Scientist: How can a nanobody grip the DUF4911 domain-containing protein from Sporomusaceae, where greasy helical patches lie among charges and exposed backbone? Covering the former risks stranding polar groups without water.

The target sequence: MSRRYKGTSRFANTARKYEQDSNDIDIKLKACDINLFIRLLEGYENIVMIIPLEPKEGLVKLRPSPDTGDDVREILKTLPIEFEILG

The starting nanobody, numbered sequentially: QVQLVESGGGLVQPGGSLRLSCAASGSTDSIFAMGWYRQAPGEQRESVASMYKDGLTAYADSVKGRFTISRDNAKNTVALQMNSLKPEDTAVYYCHALALRDGRPYFYWGQGTQVTVSS

Colleague: Every structure and binding verdict here comes from computation rather than experiment. Mutated residues are always the binder's, and their contact partners the target's.

Scientist: Take p.Tyr52Arg/p.Leu56Phe/p.Ala58Pro. All three CDR2 residues touch target Leu40; Leu56 also meets Leu36 and Arg39, and Ala58 meets Pro80. Does predicted binding improve?

Colleague: No, predicted binding is far worse, with no reliable pose. Charge and bulk may disrupt this mostly hydrophobic patch.

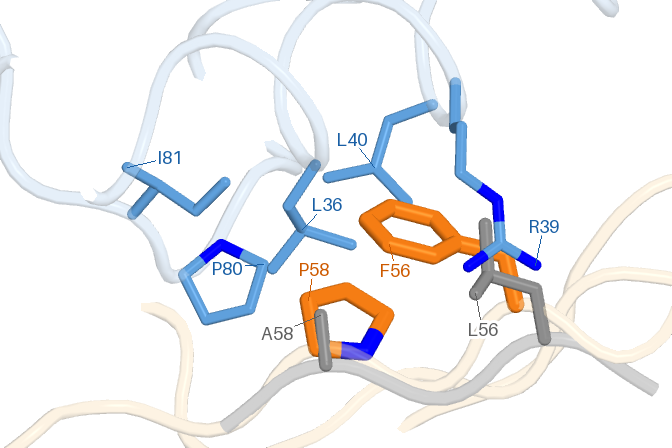
Overlay of p.Leu56Phe/p.Ala58Pro on the starting pose near Leu40 and Pro80, with old side chains gray, new ones orange and target residues blue. Only one of the repeated predictions is pictured each time, with dashes for its possible hydrogen bonds; the discussion ignores those that don't recur across predictions.

Scientist: Is weaker binding predicted for p.Leu56Phe/p.Gly103Ser? Leu56 lies against Leu36, Arg39 and Leu40; CDR3's Gly103 grazes Ile47.

Colleague: Yes, much weaker is expected, and placement is uncertain. A rigid ring may not fit leucine's space.

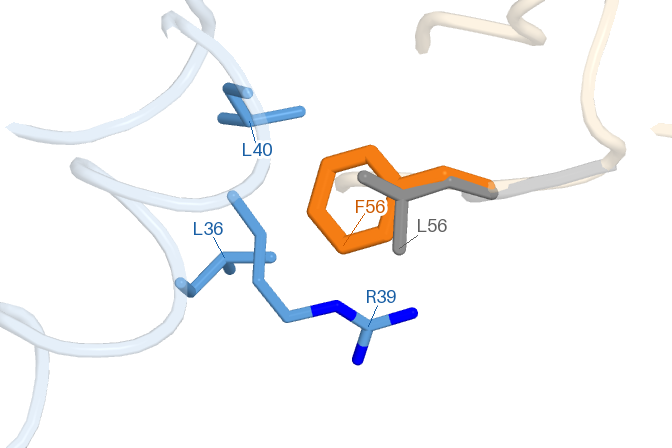
Overlay of p.Leu56Phe by Leu36, Arg39 and Leu40.

Scientist: Does p.Ala33Arg/p.Tyr59Arg raise computed affinity? CDR1's Ala33 has no steady partner, and CDR2's Tyr59 brushes Pro80.

Colleague: No, predicted affinity plummets, without a credible complex. Two long cations may be hard to accommodate.

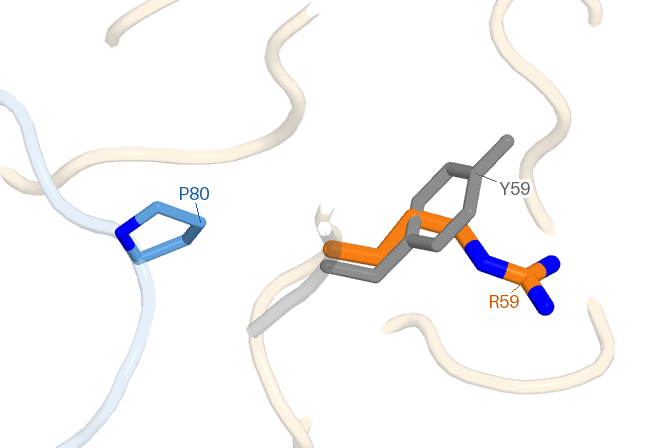
Overlay of p.Tyr59Arg by Pro80.

Scientist: Characterise p.Phe32Tyr/p.Leu56Asp/p.Gly103Tyr. CDR1's Phe32 rests on Gly43 and Tyr44, Leu56 on the Leu40 patch, and Gly103 skims Ile47.

Colleague: Severely impaired predicted binding, with no settled pose. Aspartate among the target's leucines is one suspect.

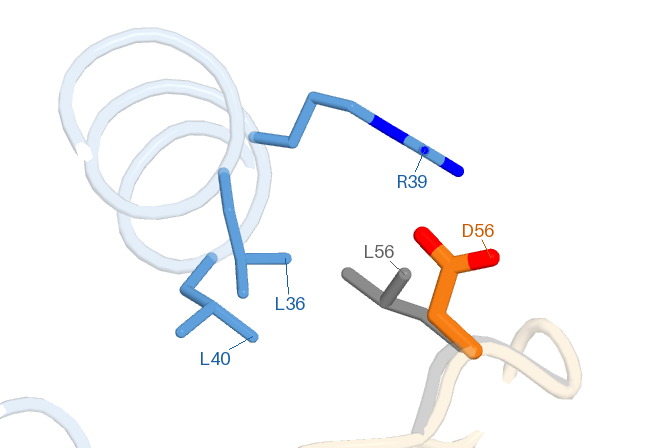
Overlay of p.Leu56Asp by Leu36, Arg39 and Leu40.

Scientist: Categorise p.Ala33Gln/p.Gly103Asn, where alanine lacks a partner and glycine hardly reaches Ile47.

Colleague: Affinity-enhancing in the model, so it becomes the current lead. Gln33 hydrogen-bonds to target Tyr44 and Thr78, Asn103 to Asn46, and binder Tyr52 gains packing on Tyr44. Neutral amides apparently reach unused polar partners, though the credit is shared.

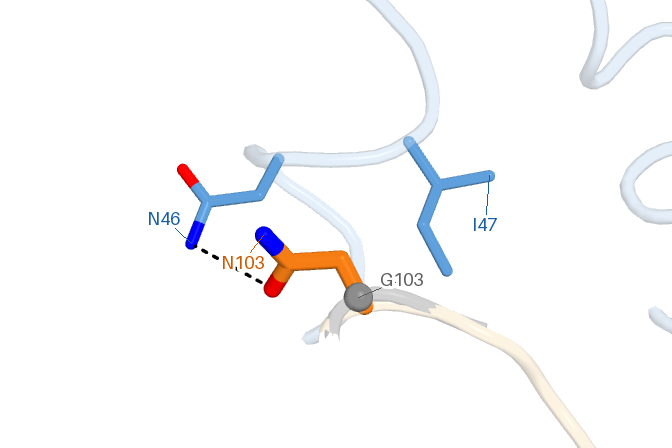
View of p.Gly103Asn by Asn46 and Ile47.

Scientist: Does p.Ser50Tyr/p.Leu56Trp/p.Phe107Leu favour complex formation? CDR2's Ser50 hydrogen-bonds to Thr78's backbone, Leu56 contacts Arg39 and Leu40, and CDR3's Phe107 covers Glu74, Ile75 and Thr78.

Colleague: It is strongly disfavoured in prediction, and no dependable pose emerges. Two big rings could overcrowd CDR2.

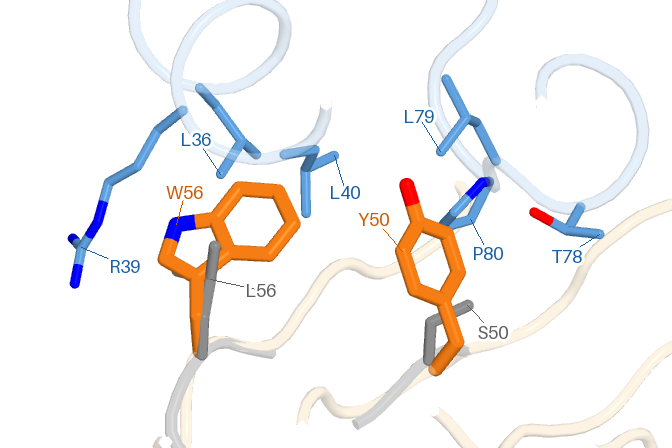
Overlay of p.Ser50Tyr/p.Leu56Trp by Leu40 and Thr78.

Scientist: Does p.Leu98Asp/p.Phe107Trp help? In CDR3, Leu98 leans on Tyr44, and Phe107 on Glu74, Ile75 and Thr78.

Colleague: No, modelled binding is far worse and the pose doubtful. Burying a carboxylate against a ring is probably costly.

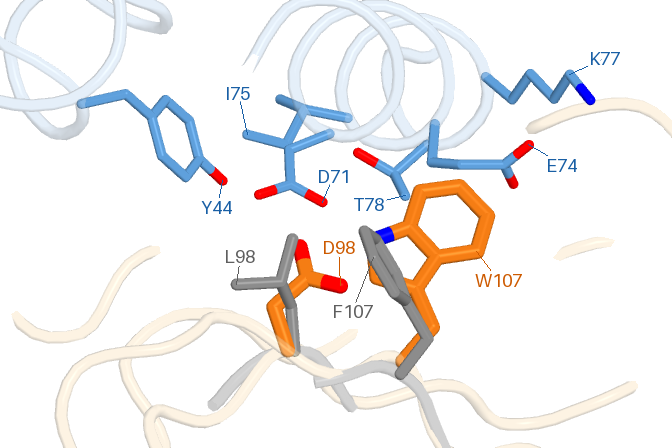
Overlay of p.Leu98Asp/p.Phe107Trp by Tyr44, Glu74 and Ile75.

Scientist: Is p.Tyr52Arg/p.Leu56Asp/p.Ala58Ser expected to bind less well? The outgoing residues share Leu40, and respectively touch Tyr44, Arg39 and Pro80.

Colleague: Yes, far less well, the prediction says, offering no trustworthy pose. Three polar replacements may leave Leu40 without hydrophobic cover.

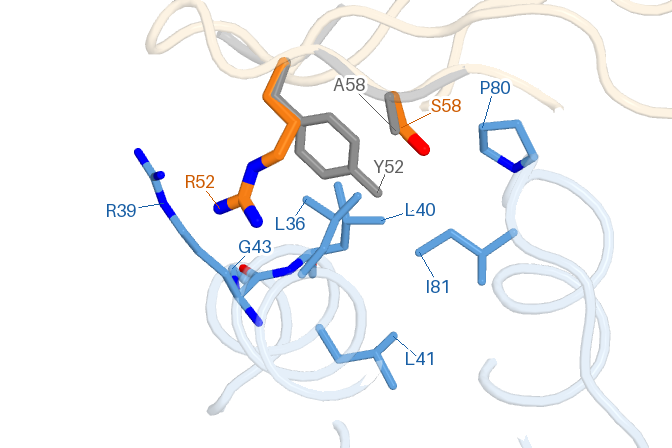
Overlay of p.Tyr52Arg/p.Ala58Ser by Leu40 and Pro80.

Scientist: Does p.Phe32His/p.Leu100Met/p.Phe107His give better modelled affinity? Phe32 touches Gly43 and Tyr44, CDR3's Leu100 touches Tyr44, and Phe107 spans Glu74, Ile75 and Thr78.

Colleague: Yes, better predicted affinity, making this the current lead. His32 keeps its packing and hydrogen-bonds to Gly43's backbone, Met100 retains Tyr44, and His107 only brushes Glu74 and Thr78. Binder Asn103 and Arg104 gain Ile47 and Asp71, respectively. These gains may outweigh losses elsewhere, including Ser50's backbone bond.

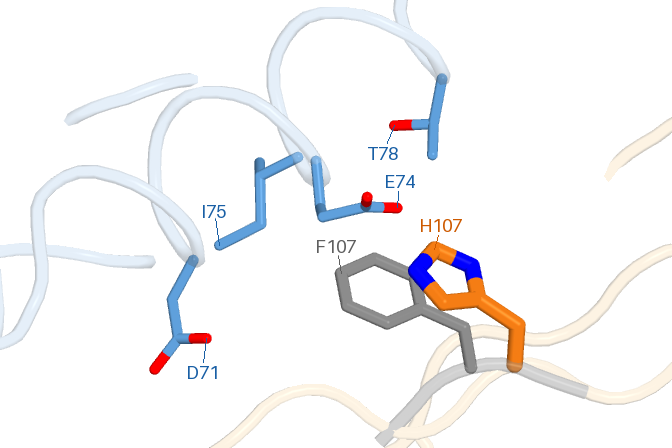
View of p.Phe107His by Glu74, Ile75 and Thr78.

Scientist: What is the predicted binding outcome of p.Ser50Thr/p.Tyr52Asn? Ser50 now sits against Pro80, and Tyr52 against Leu40.

Colleague: Improved in the model, and both mutations are carried forward. Thr50 keeps Pro80, Asn52 scarcely reaches Leu40, and binder Gln33 loses its Tyr44 bond. Those contacts don't explain the gain.

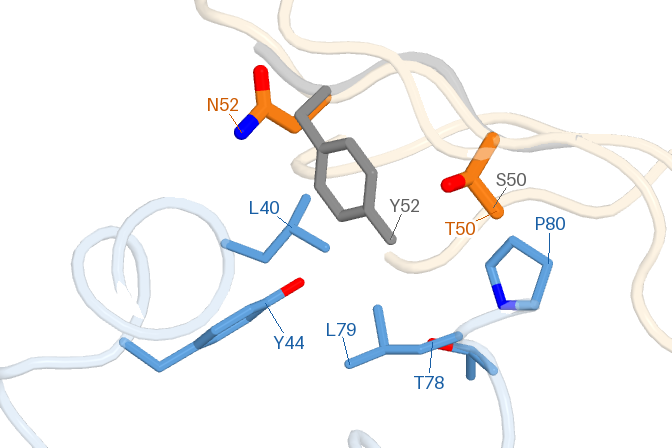
View of p.Ser50Thr/p.Tyr52Asn by Leu40 and Pro80.

Scientist: Classify p.Asn52Phe/p.Leu56Gln/p.Asn103Met. Asn52 grazes Leu40, Leu56 covers Leu36, Arg39 and Leu40, and Asn103 meets Ile47.

Colleague: Sharply affinity-reducing, as computed. Phe52 contacts Leu40 and Leu79, Gln56 hydrogen-bonds to Arg39, and Met103 adds Asn46. But position 56 loses Leu36 and binder Met100 loses Ile75, hydrophobic contacts that may matter more.

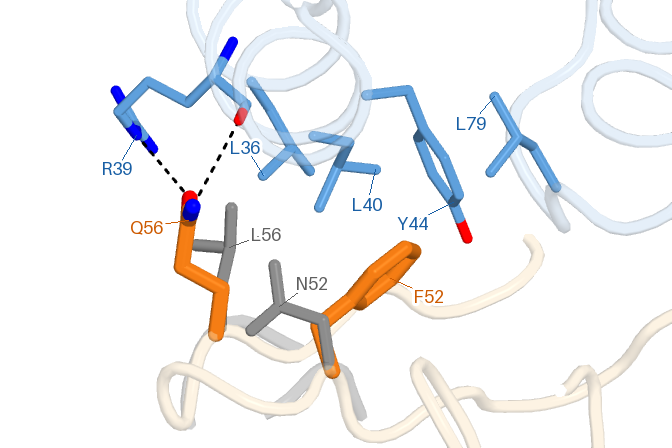
View of p.Asn52Phe/p.Leu56Gln by Arg39, Leu40 and Leu79.

Scientist: Is the complex favoured by p.Asn52Trp/p.Pro105Asn? Asn52 skims Leu40, and CDR3's Pro105 rests on Asp71.

Colleague: Heavily disfavoured in the model, with no convincing pose. Tryptophan may crowd the interface, or losing proline may loosen the loop.

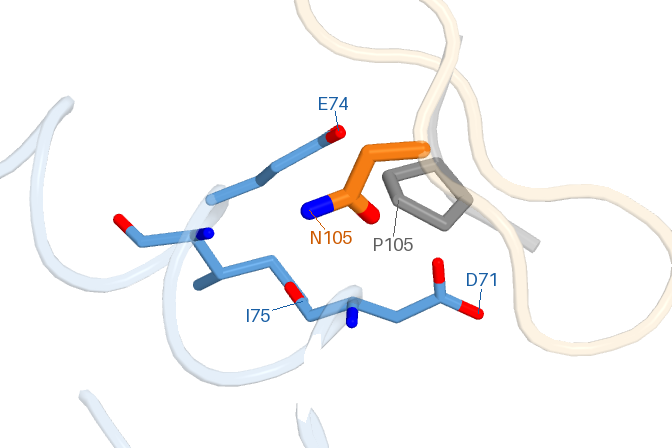
Overlay of p.Pro105Asn by Asp71, Glu74 and Ile75.

Scientist: Is p.Tyr59Pro/p.Leu98Phe/p.Asn103Leu predicted to bind better? Tyr59 brushes Pro80, Leu98 bridges Tyr44 and Ile75, and Asn103 touches Ile47.

Colleague: No, far worse is predicted. Phe98 adds Thr78 and the other two keep their partners, but binder His96 loses Thr78, Met100 loses Ile75, and Arg104 loses its salt bridge to Asp71. The ring may displace its neighbours.

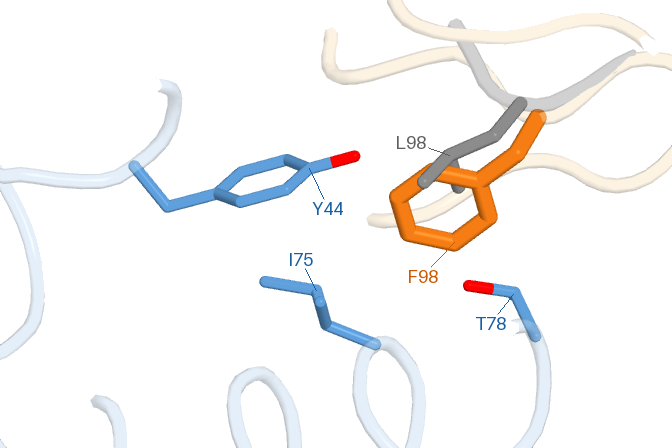
View of p.Leu98Phe by Tyr44, Ile75 and Thr78.

Scientist: Is weaker binding expected from p.Tyr59Phe/p.Asn103Gln? Again, the old partners are Pro80, faintly, and Ile47.

Colleague: No, comparable binding is predicted, and the current lead stays. Phe59 still grazes Pro80, while Gln103 brushes Asn46, Ile47 and Asp71. Both conservative swaps seem tolerated.

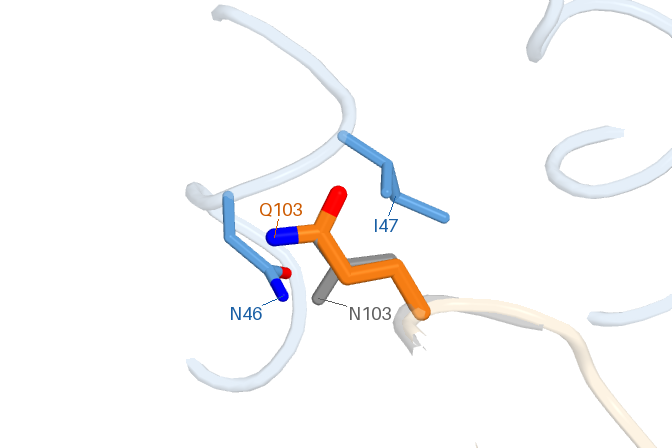
View of p.Asn103Gln by Asn46 and Ile47.

Scientist: Does predicted affinity rise with p.His32Asp/p.Asn52Asp/p.Tyr59Phe? His32 engages Gly43's backbone and Tyr44; Asn52 and Tyr59 lightly touch Leu40 and Pro80, respectively.

Colleague: No, computed affinity is much poorer and the pose unresolved. Phe59 seemed tolerated before, so suspicion falls on the aspartates, which face uncharged surface.

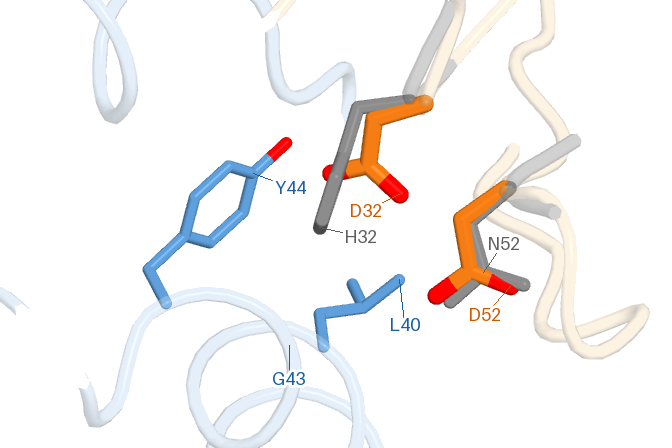
Overlay of p.His32Asp/p.Asn52Asp by Leu40, Gly43 and Tyr44.

Scientist: Describe the effect of p.Asn103Ser/p.Arg104Tyr. Asn103 contacts Ile47, and Arg104 pairs with Asp71.

Colleague: Greatly impaired predicted binding. Neither replacement holds a steady contact, and the pose shifts, suggesting that the salt bridge helps anchor CDR3.

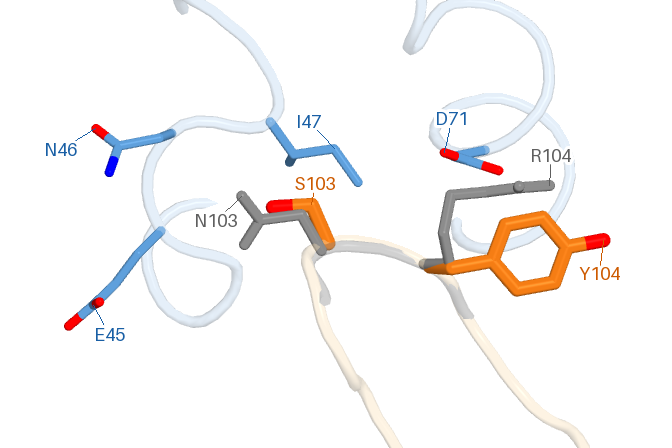
View of p.Asn103Ser/p.Arg104Tyr by Ile47 and Asp71.

Scientist: Categorise p.Gln33Asn/p.Met100Leu/p.Asn103Gly. Gln33 hydrogen-bonds to Thr78, Met100 spans Tyr44 and Ile75, and Asn103 meets Ile47.

Colleague: Strongly affinity-reducing, by prediction. Asn33 bonds to Tyr44 instead, Gly103 hardly touches anything, and both Leu100 and binder Leu98 lose Ile75. Shorter side chains may lack the necessary reach.

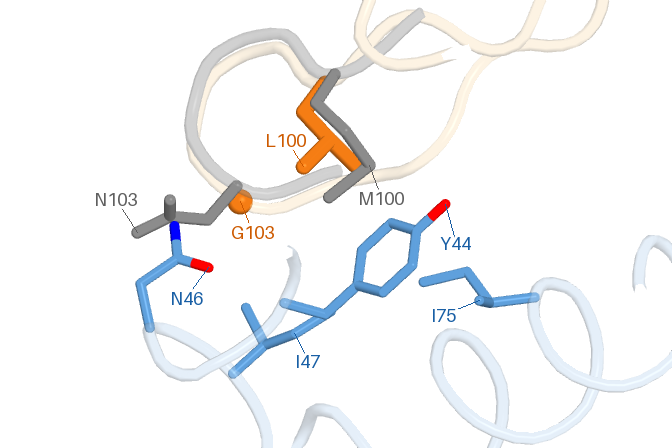
View of p.Met100Leu/p.Asn103Gly by Tyr44, Ile47 and Ile75.

Scientist: Does p.Thr57Leu/p.His96Leu favour the complex? CDR2's Thr57 skims Leu36, and CDR3's His96 lies on Thr78.

Colleague: It is disfavoured in the model. Both leucines keep those contacts, and framework Tyr37 gains hydrogen bonds to the backbone of Lys77 and Thr78. Binder Met100 loses Ile75, which may be the greater cost.

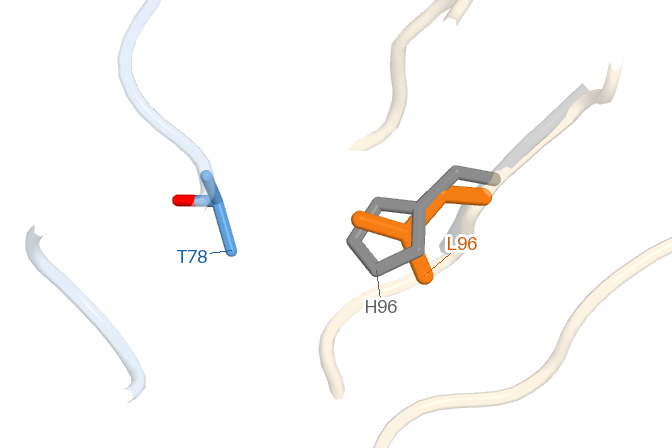
View of p.His96Leu by Thr78.

Scientist: Does p.Gln33Glu/p.Leu56Arg/p.Asn103Asp strengthen modelled binding? Gln33 bonds to Thr78, Leu56 covers Leu36, Arg39 and Leu40, and Asn103 touches Ile47.

Colleague: No, predicted binding falls steeply, leaving no believable pose. Arg56 could repel target Arg39, and the acids may lack compensating partners.

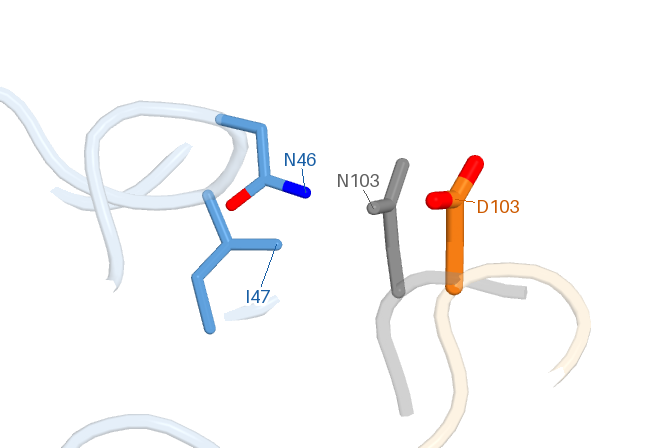
Overlay of p.Asn103Asp by Asn46 and Ile47.

Scientist: Which candidate comes out best?

Colleague: The one combining p.Phe32His/p.Ala33Gln/p.Ser50Thr/p.Tyr52Asn/p.Leu100Met/p.Gly103Asn/p.Phe107His. It is predicted to bind far better than the start, with a confidently modelled interface.

Its sequence: QVQLVESGGGLVQPGGSLRLSCAASGSTDSIHQMGWYRQAPGEQRESVATMNKDGLTAYADSVKGRFTISRDNAKNTVALQMNSLKPEDTAVYYCHALAMRDNRPYHYWGQGTQVTVSS

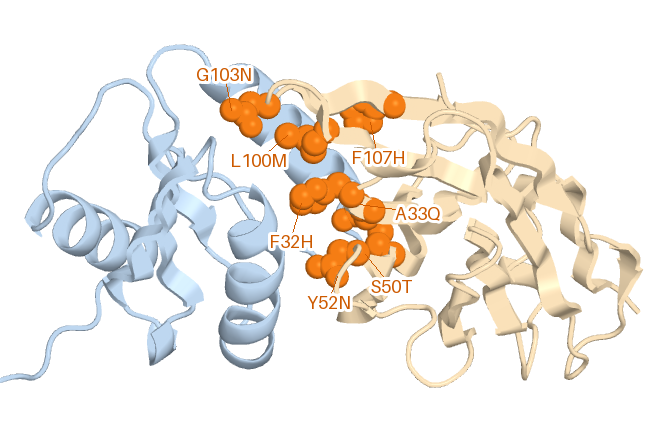
The final complex, with target pale blue, binder pale orange and mutated side chains as orange spheres.

Scientist: So what does this target want?

Colleague: The predictions favour flexible hydrophobic side chains on its greasy patches: binder Leu56 on Leu36 and Leu40, and Leu98 and Met100 across Tyr44 and Ile75. Small binder residues at 47, 50 and 58 surround Pro80.

Around these, they favour polar partners: binder His32 for Gly43's backbone, Gln33 and Ser47 for Thr78, His107 for Glu74, and a neutral amide at 103. Binder Arg104, Asp61 and Lys64 form salt bridges with target Asp71, Lys30 and Asp33, respectively.

They argue against unpaired charges, extra bulk in CDR2, losing Ile75 coverage and replacing Leu56. Every candidate carries several mutations, however, so each single-residue preference remains an inference.